# Shaping a nanobody to the helical face of a cyclase

How can a protein grip a surface on which charged and oily side chains lie side by side? Covering a hydrocarbon is usually rewarding, but covering a charge strips away its water, a cost that a well-placed partner must repay. A cyclase from Oceanospirillum poses this problem across a site of helices, loops and a little strand, and the binder here is a nanobody.

Target sequence: MAMFVVNHKVNDFSTWKLVYDAHQATRNKFGIHDHFVIQSENDPNDVTIIGEGTEQHLRAFLASDELLNAMHSAGVIGEPKVIVGEDCL

Starting nanobody: DVQLVESGGGVVQPGGSLRLSCVASGYSSSSLVIGWYRQAPGKEREKVAHIDPLGITEYADSAKGRFTISRDESKNTVYLQMNSLRPEDTAAYYCRARPEFSLTEYWGQGTLVTVSS

Modelled complex:
Amino acid sequence: MAMFVVNHKVNDFSTWKLVYDAHQATRNKFGIHDHFVIQSENDPNDVTIIGEGTEQHLRAFLASDELLNAMHSAGVIGEPKVIVGEDCL
Amino acid sequence: DVQLVESGGGVVQPGGSLRLSCVASGYSSSSLVIGWYRQAPGKEREKVAHIDPLGITEYADSAKGRFTISRDESKNTVYLQMNSLRPEDTAAYYCRARPEFSLTEYWGQGTLVTVSS
């Protein structure tokens, strides 16, 4: 299992969260399991998502049109930042 | 800047075959998700197939068993081999490239495929 951290800005958190929650079935299909959704204290539209999946599943999800379309619909702006790695604890 | 040049379109009879080529420049084709999309007159553009940087392929149901996507890294080229062509495959075929986990998309100008008797 790999861990992922995704950070991006959104136009409006409440709108983004509705689309994000509706997208859960697609994440399950790809084997992606989120653990945390975090709003920055200083910017409620600066969102970080932390979760896990196999590296293969994460790459398939990141390449998918489903995610691309969801990001557009959810109002994600700019290029997301993504870290994928191992838990070293 | 990624540039994509499609070729290989043409007129073919039903049951025939064509091979489309998409030559990528300005970026290694092995670092992009590259796919083929098509749009028939009066219809929405639809995905046909893609190949990811690991070489893993995905096909639309309409393409399974008849079309094959492949990559030749030495030529920075992605191919779509289309067999058993039908009149409903008539469309403009477009190559799209996208870096993994990116909102950026690059599109070619398209190549026309006509399947008619």
């Amino acid at each position: 299992m790999a861990m992922f951290v995704v950070n991006h800005k959104v136009n409006d958190f409440s709108t983004w969260k509705l689309v994000y929650d509706a997208h859960q079935a697609t994440r399950n299909k790809f084997g992606i399991h989120d653990h945390f959704v975090i709003q920055s204290e200083n910017d409620p539209n600066d969102v970080t998502i932390i979760g896990e999946g196999t590296e293969q599943h994460l790459r398939a999800f990141l390449a998918s049109d489903e995610l691309l379309n969801a990001m557009h619909s959810a109002g994600v702006i700019g290029e997301p930042k993504v870290i994928v790695g191992e838990d070293c604890l | 800047d990624v540039q994509l040049v499609e070729s290989g379109g043409g007129v073919v009879q039903p049951g025939g075959s064509l091979r489309l080529s998409c030559v990528a420049s300005g970026y290694s084709s092995s670092s992009l998700v590259i796919g083929w999309y098509r749009q028939a007159p009066g219809k929405e553009r639809e995905k046909v197939a893609h190949i990811d940087p690991l070489g893993i392929t995905e096909y639309a149901d309409s393409a399974k068993g008849r079309f094959t996507i492949s990559r030749d890294e030495s030529k920075n080229t992605v191919y779509l081999q289309m067999n058993s062509l039908r009149p409903e495959d008539t469309a403009a075929y477009y190559c799209r490239a996208r870096p993994e986990f990116s909102l950026t998309e690059y599109w070619g100008q398209g190549t026309l495929v006509t399947v008619s008797s």

Nothing here has been tested at the bench: the structures and all changes in binding come from a model's predictions. Residues are numbered sequentially along each chain, without an antibody numbering scheme.

At the start, the nanobody's CDR3 loop makes most of the contacts, reaching from target R59 past L62 and L68 to E79. CDR1 rests on target A63, CDR2 on target R59, and the framework meets target D65. Each round edits the running best and is compared with it.

## The CDR2 edge

Round 1 makes L54->P + I56->Y, and predicted affinity is essentially unchanged. Proline leans on target R59 as leucine did, while tyrosine reaches target Q56 from a position that had no steady contact. The extra contact brings no net benefit, and the starting design remains the running best.

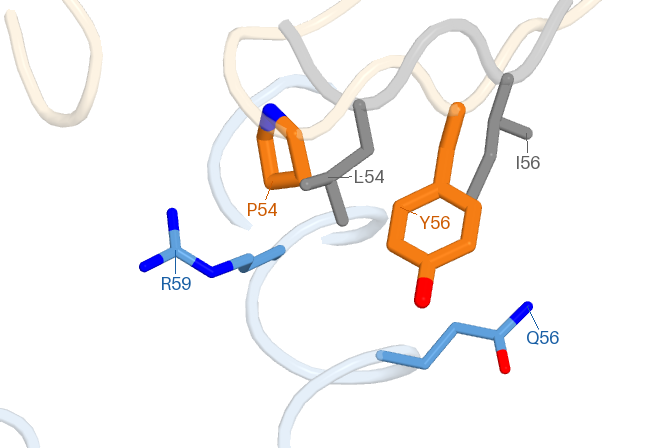
L54->P + I56->Y beside target Q56 and R59, with old side chains gray, new ones orange and target residues blue. Here and below, any dashes link polar atoms that lie close in one sampled model; a bond that most other predictions lack is treated as absent in the text.

## CDR3 and its CDR1 neighbor

In round 2, R98->N + F101->L + S102->L is predicted to diminish binding greatly. Binder R98 had hydrogen-bonded to the backbone of target L62 and A63, F101 had covered target L62 and V82, and S102 had bonded to target E79. The variant has no reliable docked structure, so the damage cannot be divided among these CDR3 edits.

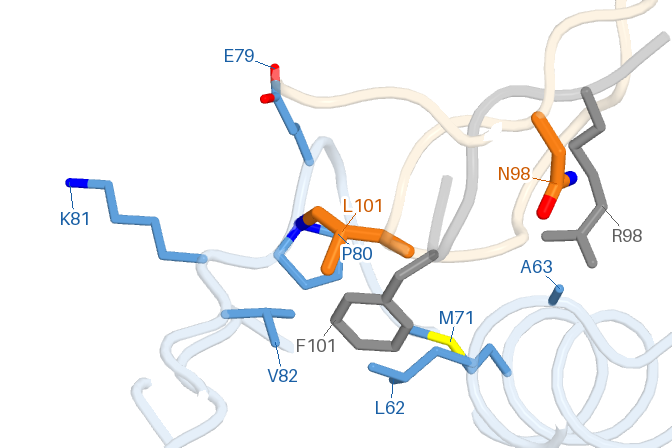
F101->L + R98->N near target L62, A63, E79 and V82.

Round 3 tries R98->V + S102->N, which the calculation strongly disfavors. Again no dependable complex emerges. Valine can neither donate arginine's side-chain hydrogen bonds nor match its reach along target L68. That is a plausible cause, although the serine facing target E79 also changes.

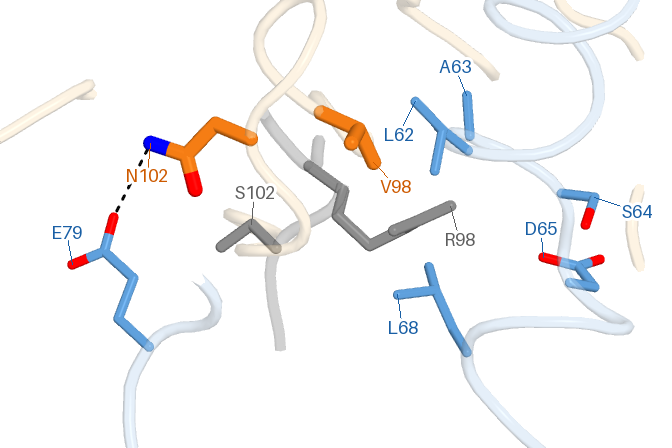
R98->V + S102->N near target L62, A63, L68 and E79.

With F101->M + T104->I in round 4, predicted affinity holds level. Flexible methionine spreads over target V6, L62, L67, M71, P80 and V82, and its backbone bonds to that of L62. Isoleucine replaces threonine's hydrogen bond to target E79 with a backbone bond and packing. Binder R98, however, loses its bond to target L62. Broader contact yields no net gain, and the edits are left behind.

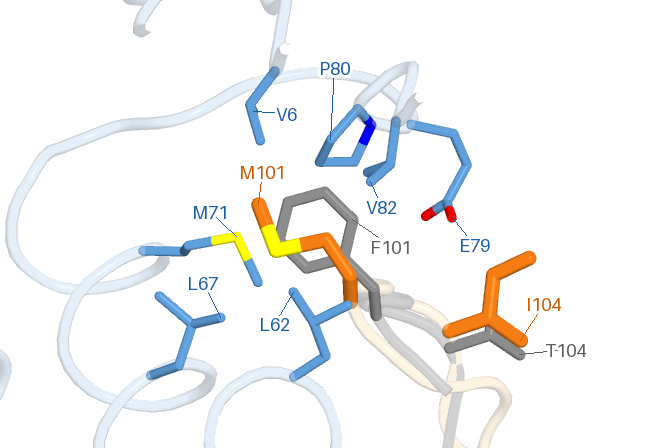
F101->M + T104->I among target V6, L62, M71, E79 and V82.

Round 5 pairs F101->L + T104->E, and predicted affinity falls steeply. The model cannot place this variant with confidence. Branched leucine may fit poorly where phenylalanine met target L62 and V82, and glutamate brings negative charge toward target E79, but neither explanation is tested alone.

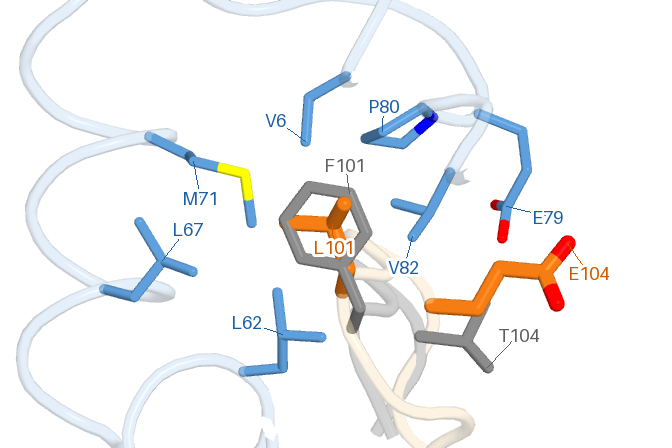
F101->L + T104->E near target L62, E79 and V82.

V33->P + S102->G, in round 6, is predicted to diminish binding severely and leaves the docking uncertain. Binder V33 in CDR1 had rested on target A63, and S102 had bonded to target E79. Proline restricts a backbone and glycine loosens it, so either could disturb the shape of the binding surface.

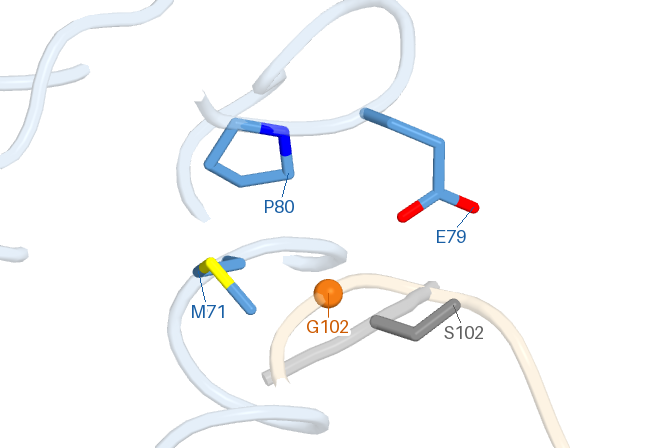
S102->G beside target M71, E79 and P80.

The calculation heavily disfavors round 7, R96->W + E100->D, and finds no credible complex. Both positions had formed salt bridges, binder R96 with target D65 and binder E100 with target R59. Tryptophan removes the first charge, while aspartate keeps the second on a shorter arm. The starting design still stands.

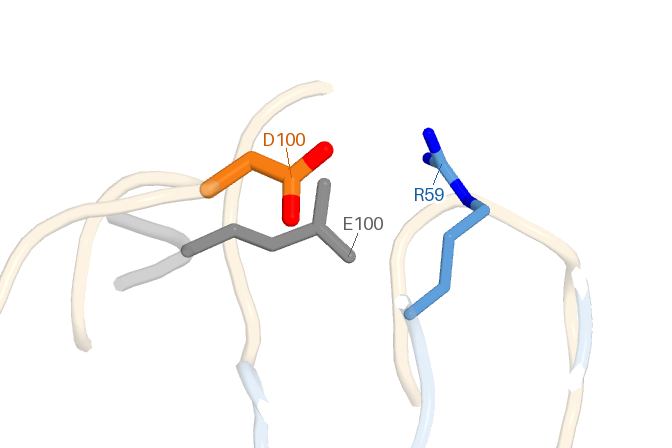
E100->D beside target R59, with the variant laid onto the earlier design's pose.

Round 8 introduces I56->N + F101->A, and predicted affinity rises. Asparagine in CDR2 only grazes target Q56. Alanine gives up the ring's contact with target V82 but stays against target L62, with a bond between their backbones. A small side chain may let the loop settle closely, though the two edits share the credit. This variant becomes the running best.

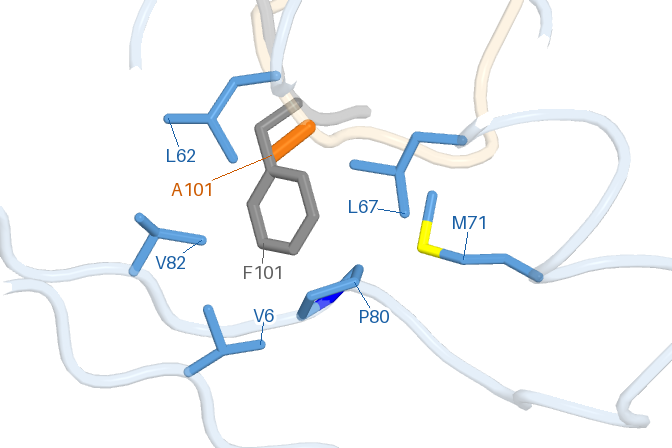
F101->A facing target L62, M71, P80 and V82.

In round 9, S102->A + T104->R makes no appreciable difference to predicted binding. Alanine loses serine's hydrogen bond to target E79 and merely brushes the surroundings. Arginine bonds to E79 through the backbone, without forming the salt bridge its charge might suggest. The serine hydroxyl thus appears dispensable in this pairing, but neither edit is kept.

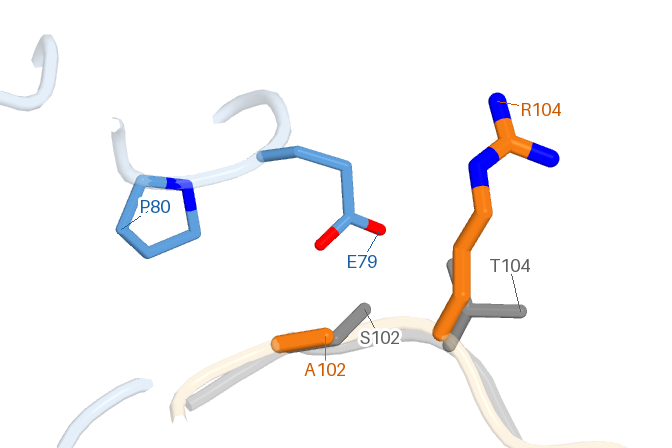
S102->A + T104->R beside target E79 and P80.

Round 10 brings P99->R + E100->Y, which is predicted to boost binding. Binder P99 had no steady contact, whereas arginine forms a salt bridge with target E79. Tyrosine surrenders the bridge to target R59 and lies across R59, L62 and A63, a surface suited to a broad ring. Together these gains seem to outweigh that loss and the loss of a bond from binder R98 to the backbone of target S64. Both edits join the running best.

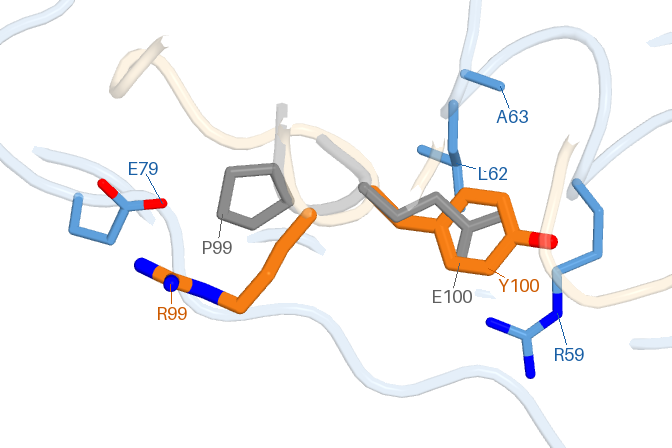
P99->R + E100->Y with target R59, L62, A63 and E79.

For D52->V + Y100->S + T104->N in round 11, predicted affinity drops sharply, and no trustworthy arrangement is found. Binder D52 in CDR2 had only skimmed target R59, A60 and A63, and T104 had bonded to target E79. Serine cannot cover the surface that tyrosine did, making position 100 a reasonable but unproven suspect.

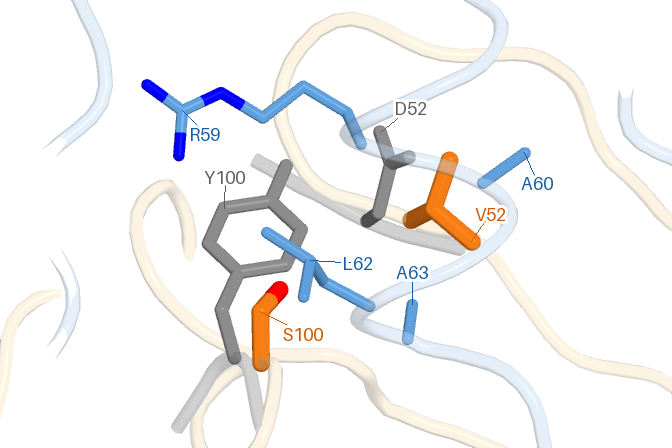
Y100->S + D52->V near target R59, A60, L62 and A63.

Round 12, R96->K + R99->Y + L103->N, is strongly disfavored by the calculation, with no secure docking. Lysine keeps the charge facing target D65 but changes its geometry, and tyrosine cannot form the salt bridge to target E79. Asparagine puts a polar amide where leucine nestled among target M71, H72, V76 and I77. Any of these could contribute.

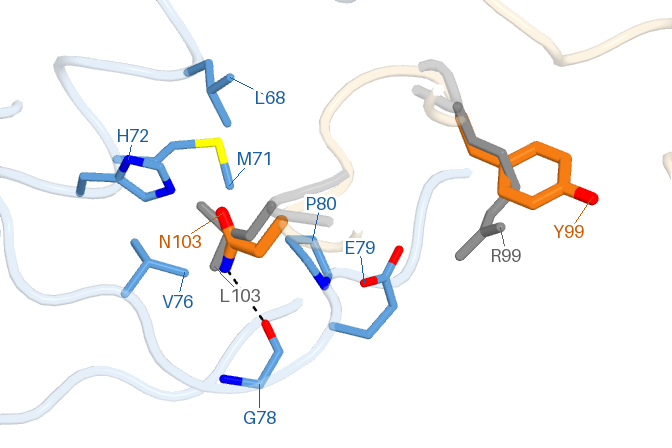
L103->N + R99->Y near target M71, H72, V76 and E79.

Y100->V + S102->G + T104->S is predicted to diminish binding greatly in round 13. Valine touches target L62 but no longer R59 or A63, and glycine loses the bond to target E79. Serine at 104 still bonds to E79, and binder A101 and L103 gain contacts without rescuing the variant. Since alanine was tolerated at 102, the lost ring or a looser backbone seems a likelier cause than the missing hydroxyl.

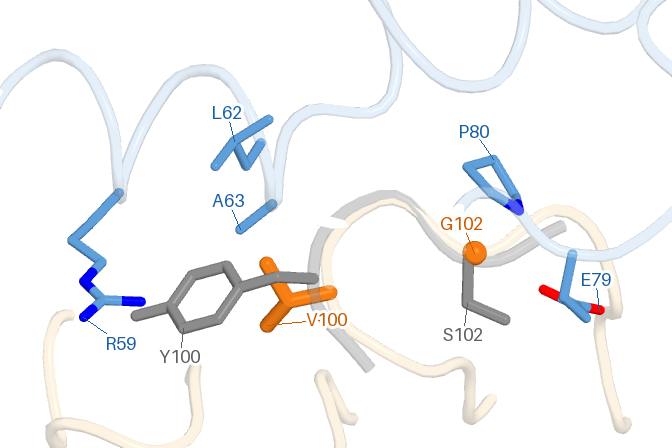
Y100->V + S102->G near target R59, L62, A63 and E79.

## CDR2 and the flank of CDR3

Round 14 combines L54->Y + T57->I + T104->E, and the calculation favors it. Where leucine touched only target R59, tyrosine extends along E55, Q56 and R59. Nearby, binder N56 gains hydrogen bonds to the side chain and backbone of target Q56, and binder D52 settles on target A63. Position 57 makes no steady contact before or after.

Glutamate at 104 bonds to target E79 through its backbone, despite the nearness of like charges. It also appeared in round 5, so it is evidently not ruinous in every setting. The closer fit of CDR2 probably explains the gain, although no edit is isolated, and all three enter the running best.

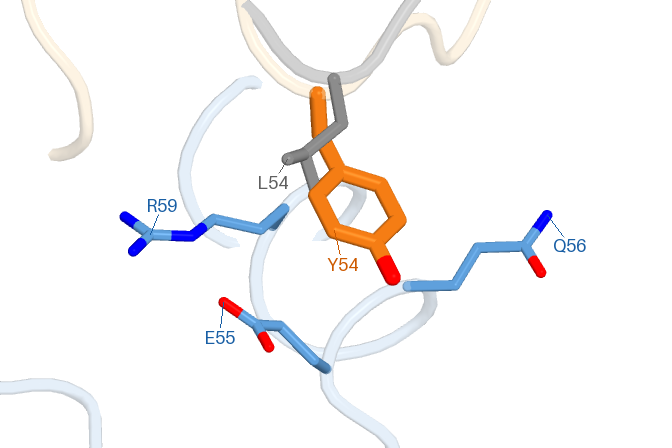
L54->Y against target E55, Q56 and R59.

With H50->Y + L103->V in round 15, predicted affinity falls a long way. Tyrosine in CDR2 rests on target A63 as histidine did. The shorter valine retains target M71 and V76, but loses packing on H72 and I77, and its backbone bond moves from target E79 to H72. Binder R98 regains a bond to target L62, yet binder K47, D52 and Y54 lose contacts with target D65, A63 and E55 respectively, suggesting a disturbance across the interface.

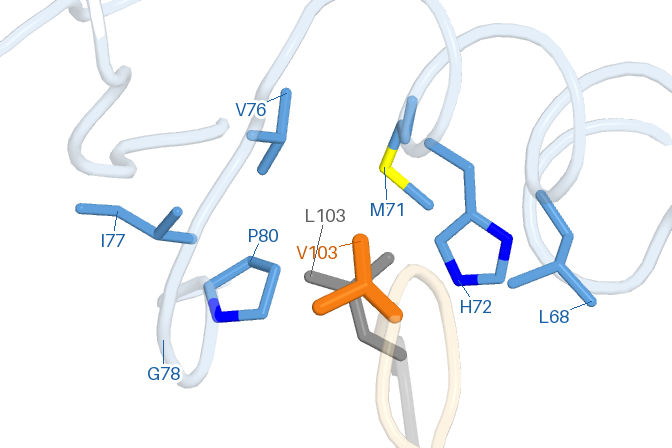
L103->V among target M71, H72, V76 and I77.

## Around target A63 and E79

In round 16, V33->E + S102->D is predicted to diminish binding drastically, and the model settles on no convincing complex. One new carboxylate replaces the valine against the methyl group of target A63. The other replaces a hydrogen-bond donor beside target E79. Burial of charge and repulsion are both plausible penalties.

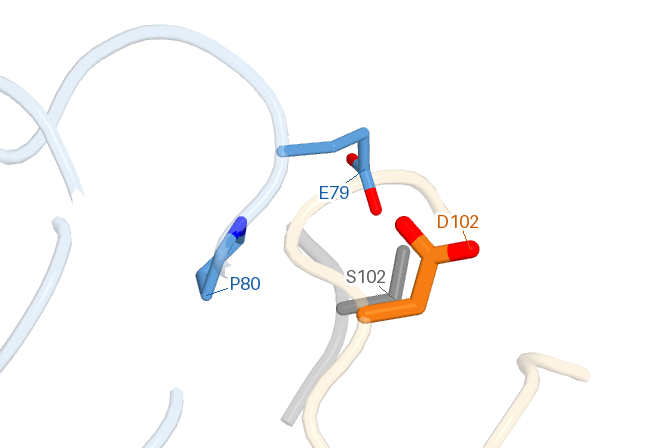
S102->D beside target E79 and P80, with the variant laid onto the earlier design's pose.

Round 17 makes H50->Y + D52->N + N56->G, and predicted affinity plunges. The nanobody docks differently: positions 50 and 52 leave target A63, with tyrosine meeting target E79 and asparagine grazing target G78. Glycine keeps none of the contacts that binder N56 made with target Q56 and A60. These CDR2 residues may jointly help set the orientation.

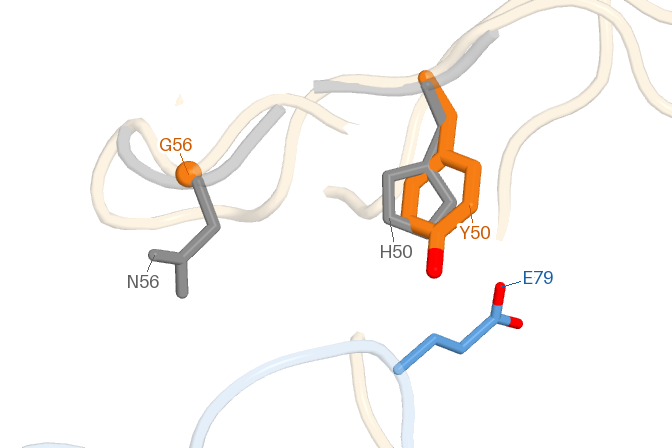
H50->Y + N56->G with target E79, the old binder laid onto the new pose.

S102->Y + E104->H, in round 18, is heavily disfavored by the calculation and gives no reliable placement. Histidine removes a negative charge near target E79, which might seem helpful. Tyrosine, though, probably needs more room than serine's niche offers, consistent with only small residues having been tolerated at 102.

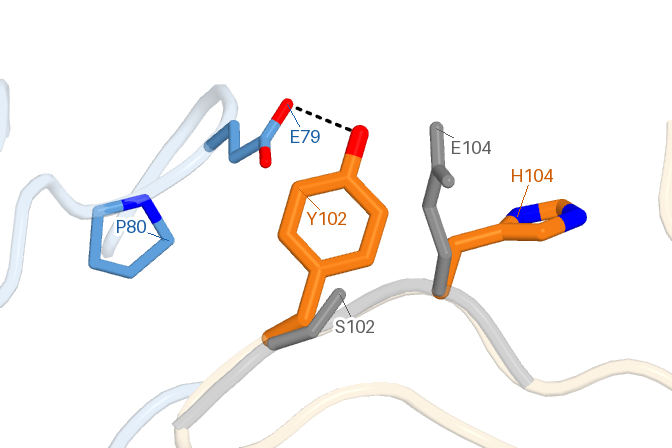
S102->Y + E104->H beside target E79 and P80.

In round 19, L103->I + E105->Y lowers predicted affinity. Tyrosine lies on target L68 as glutamate did. Isoleucine touches target M71, V76, I77, G78 and P80 but loses packing on H72, and its backbone bond shifts from target E79 to H72, as valine's did. Branching next to the backbone may seat this residue less well, though the tyrosine could also contribute. The running best is unchanged.

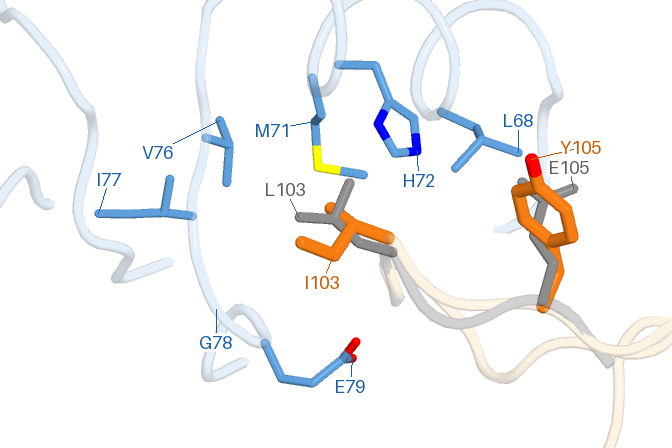
L103->I + E105->Y near target L68, M71, H72, V76 and E79.

## The assembled interface

The best design overall comes from round 14 and carries L54->Y + I56->N + T57->I + P99->R + E100->Y + F101->A + T104->E. Its modelled interface is confident, and the calculation favors it by a wide margin over the start.

Final nanobody: DVQLVESGGGVVQPGGSLRLSCVASGYSSSSLVIGWYRQAPGKEREKVAHIDPYGNIEYADSAKGRFTISRDESKNTVYLQMNSLRPEDTAAYYCRARRYASLEEYWGQGTLVTVSS

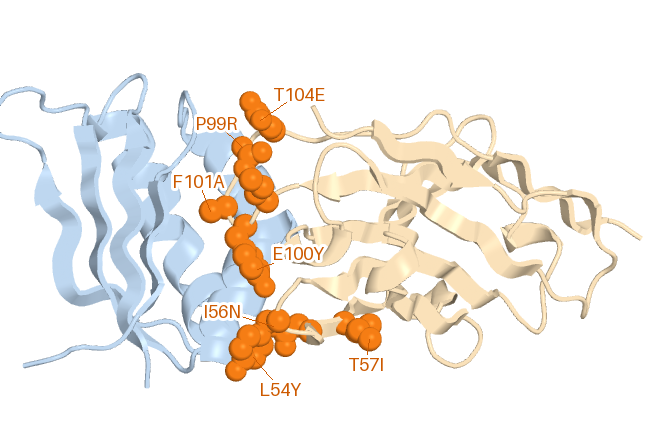
The final complex, with the target pale blue, the binder pale orange and side chains that differ from the start as orange spheres.

The predictions favor broad rings along the target's helix around R59, supplied by binder Y54 and Y100, with N56 hydrogen-bonding to target Q56. They favor positive partners for the acids: binder K47 and R96 at target D65, and R99 at target E79. Binder R98 bonds to the backbone of target A63, while V33, H50 and D52 gather around that alanine.

Within CDR3, the preferred pattern is alanine at 101, a small serine or alanine at 102, and leucine at 103 against target M71, H72, V76 and I77. Position 104 can accept quite different side chains, perhaps because its backbone can do the bonding.

Because the edits came in groups, the cautions are inferences. The predictions argue against shortening binder R98, shrinking Y100, putting bulk, acid or glycine at 102, branching 103 next to the backbone, and placing tyrosine at 50 or proline or charge at 33. They favor a close fit of shape and charge over simply touching more of the target.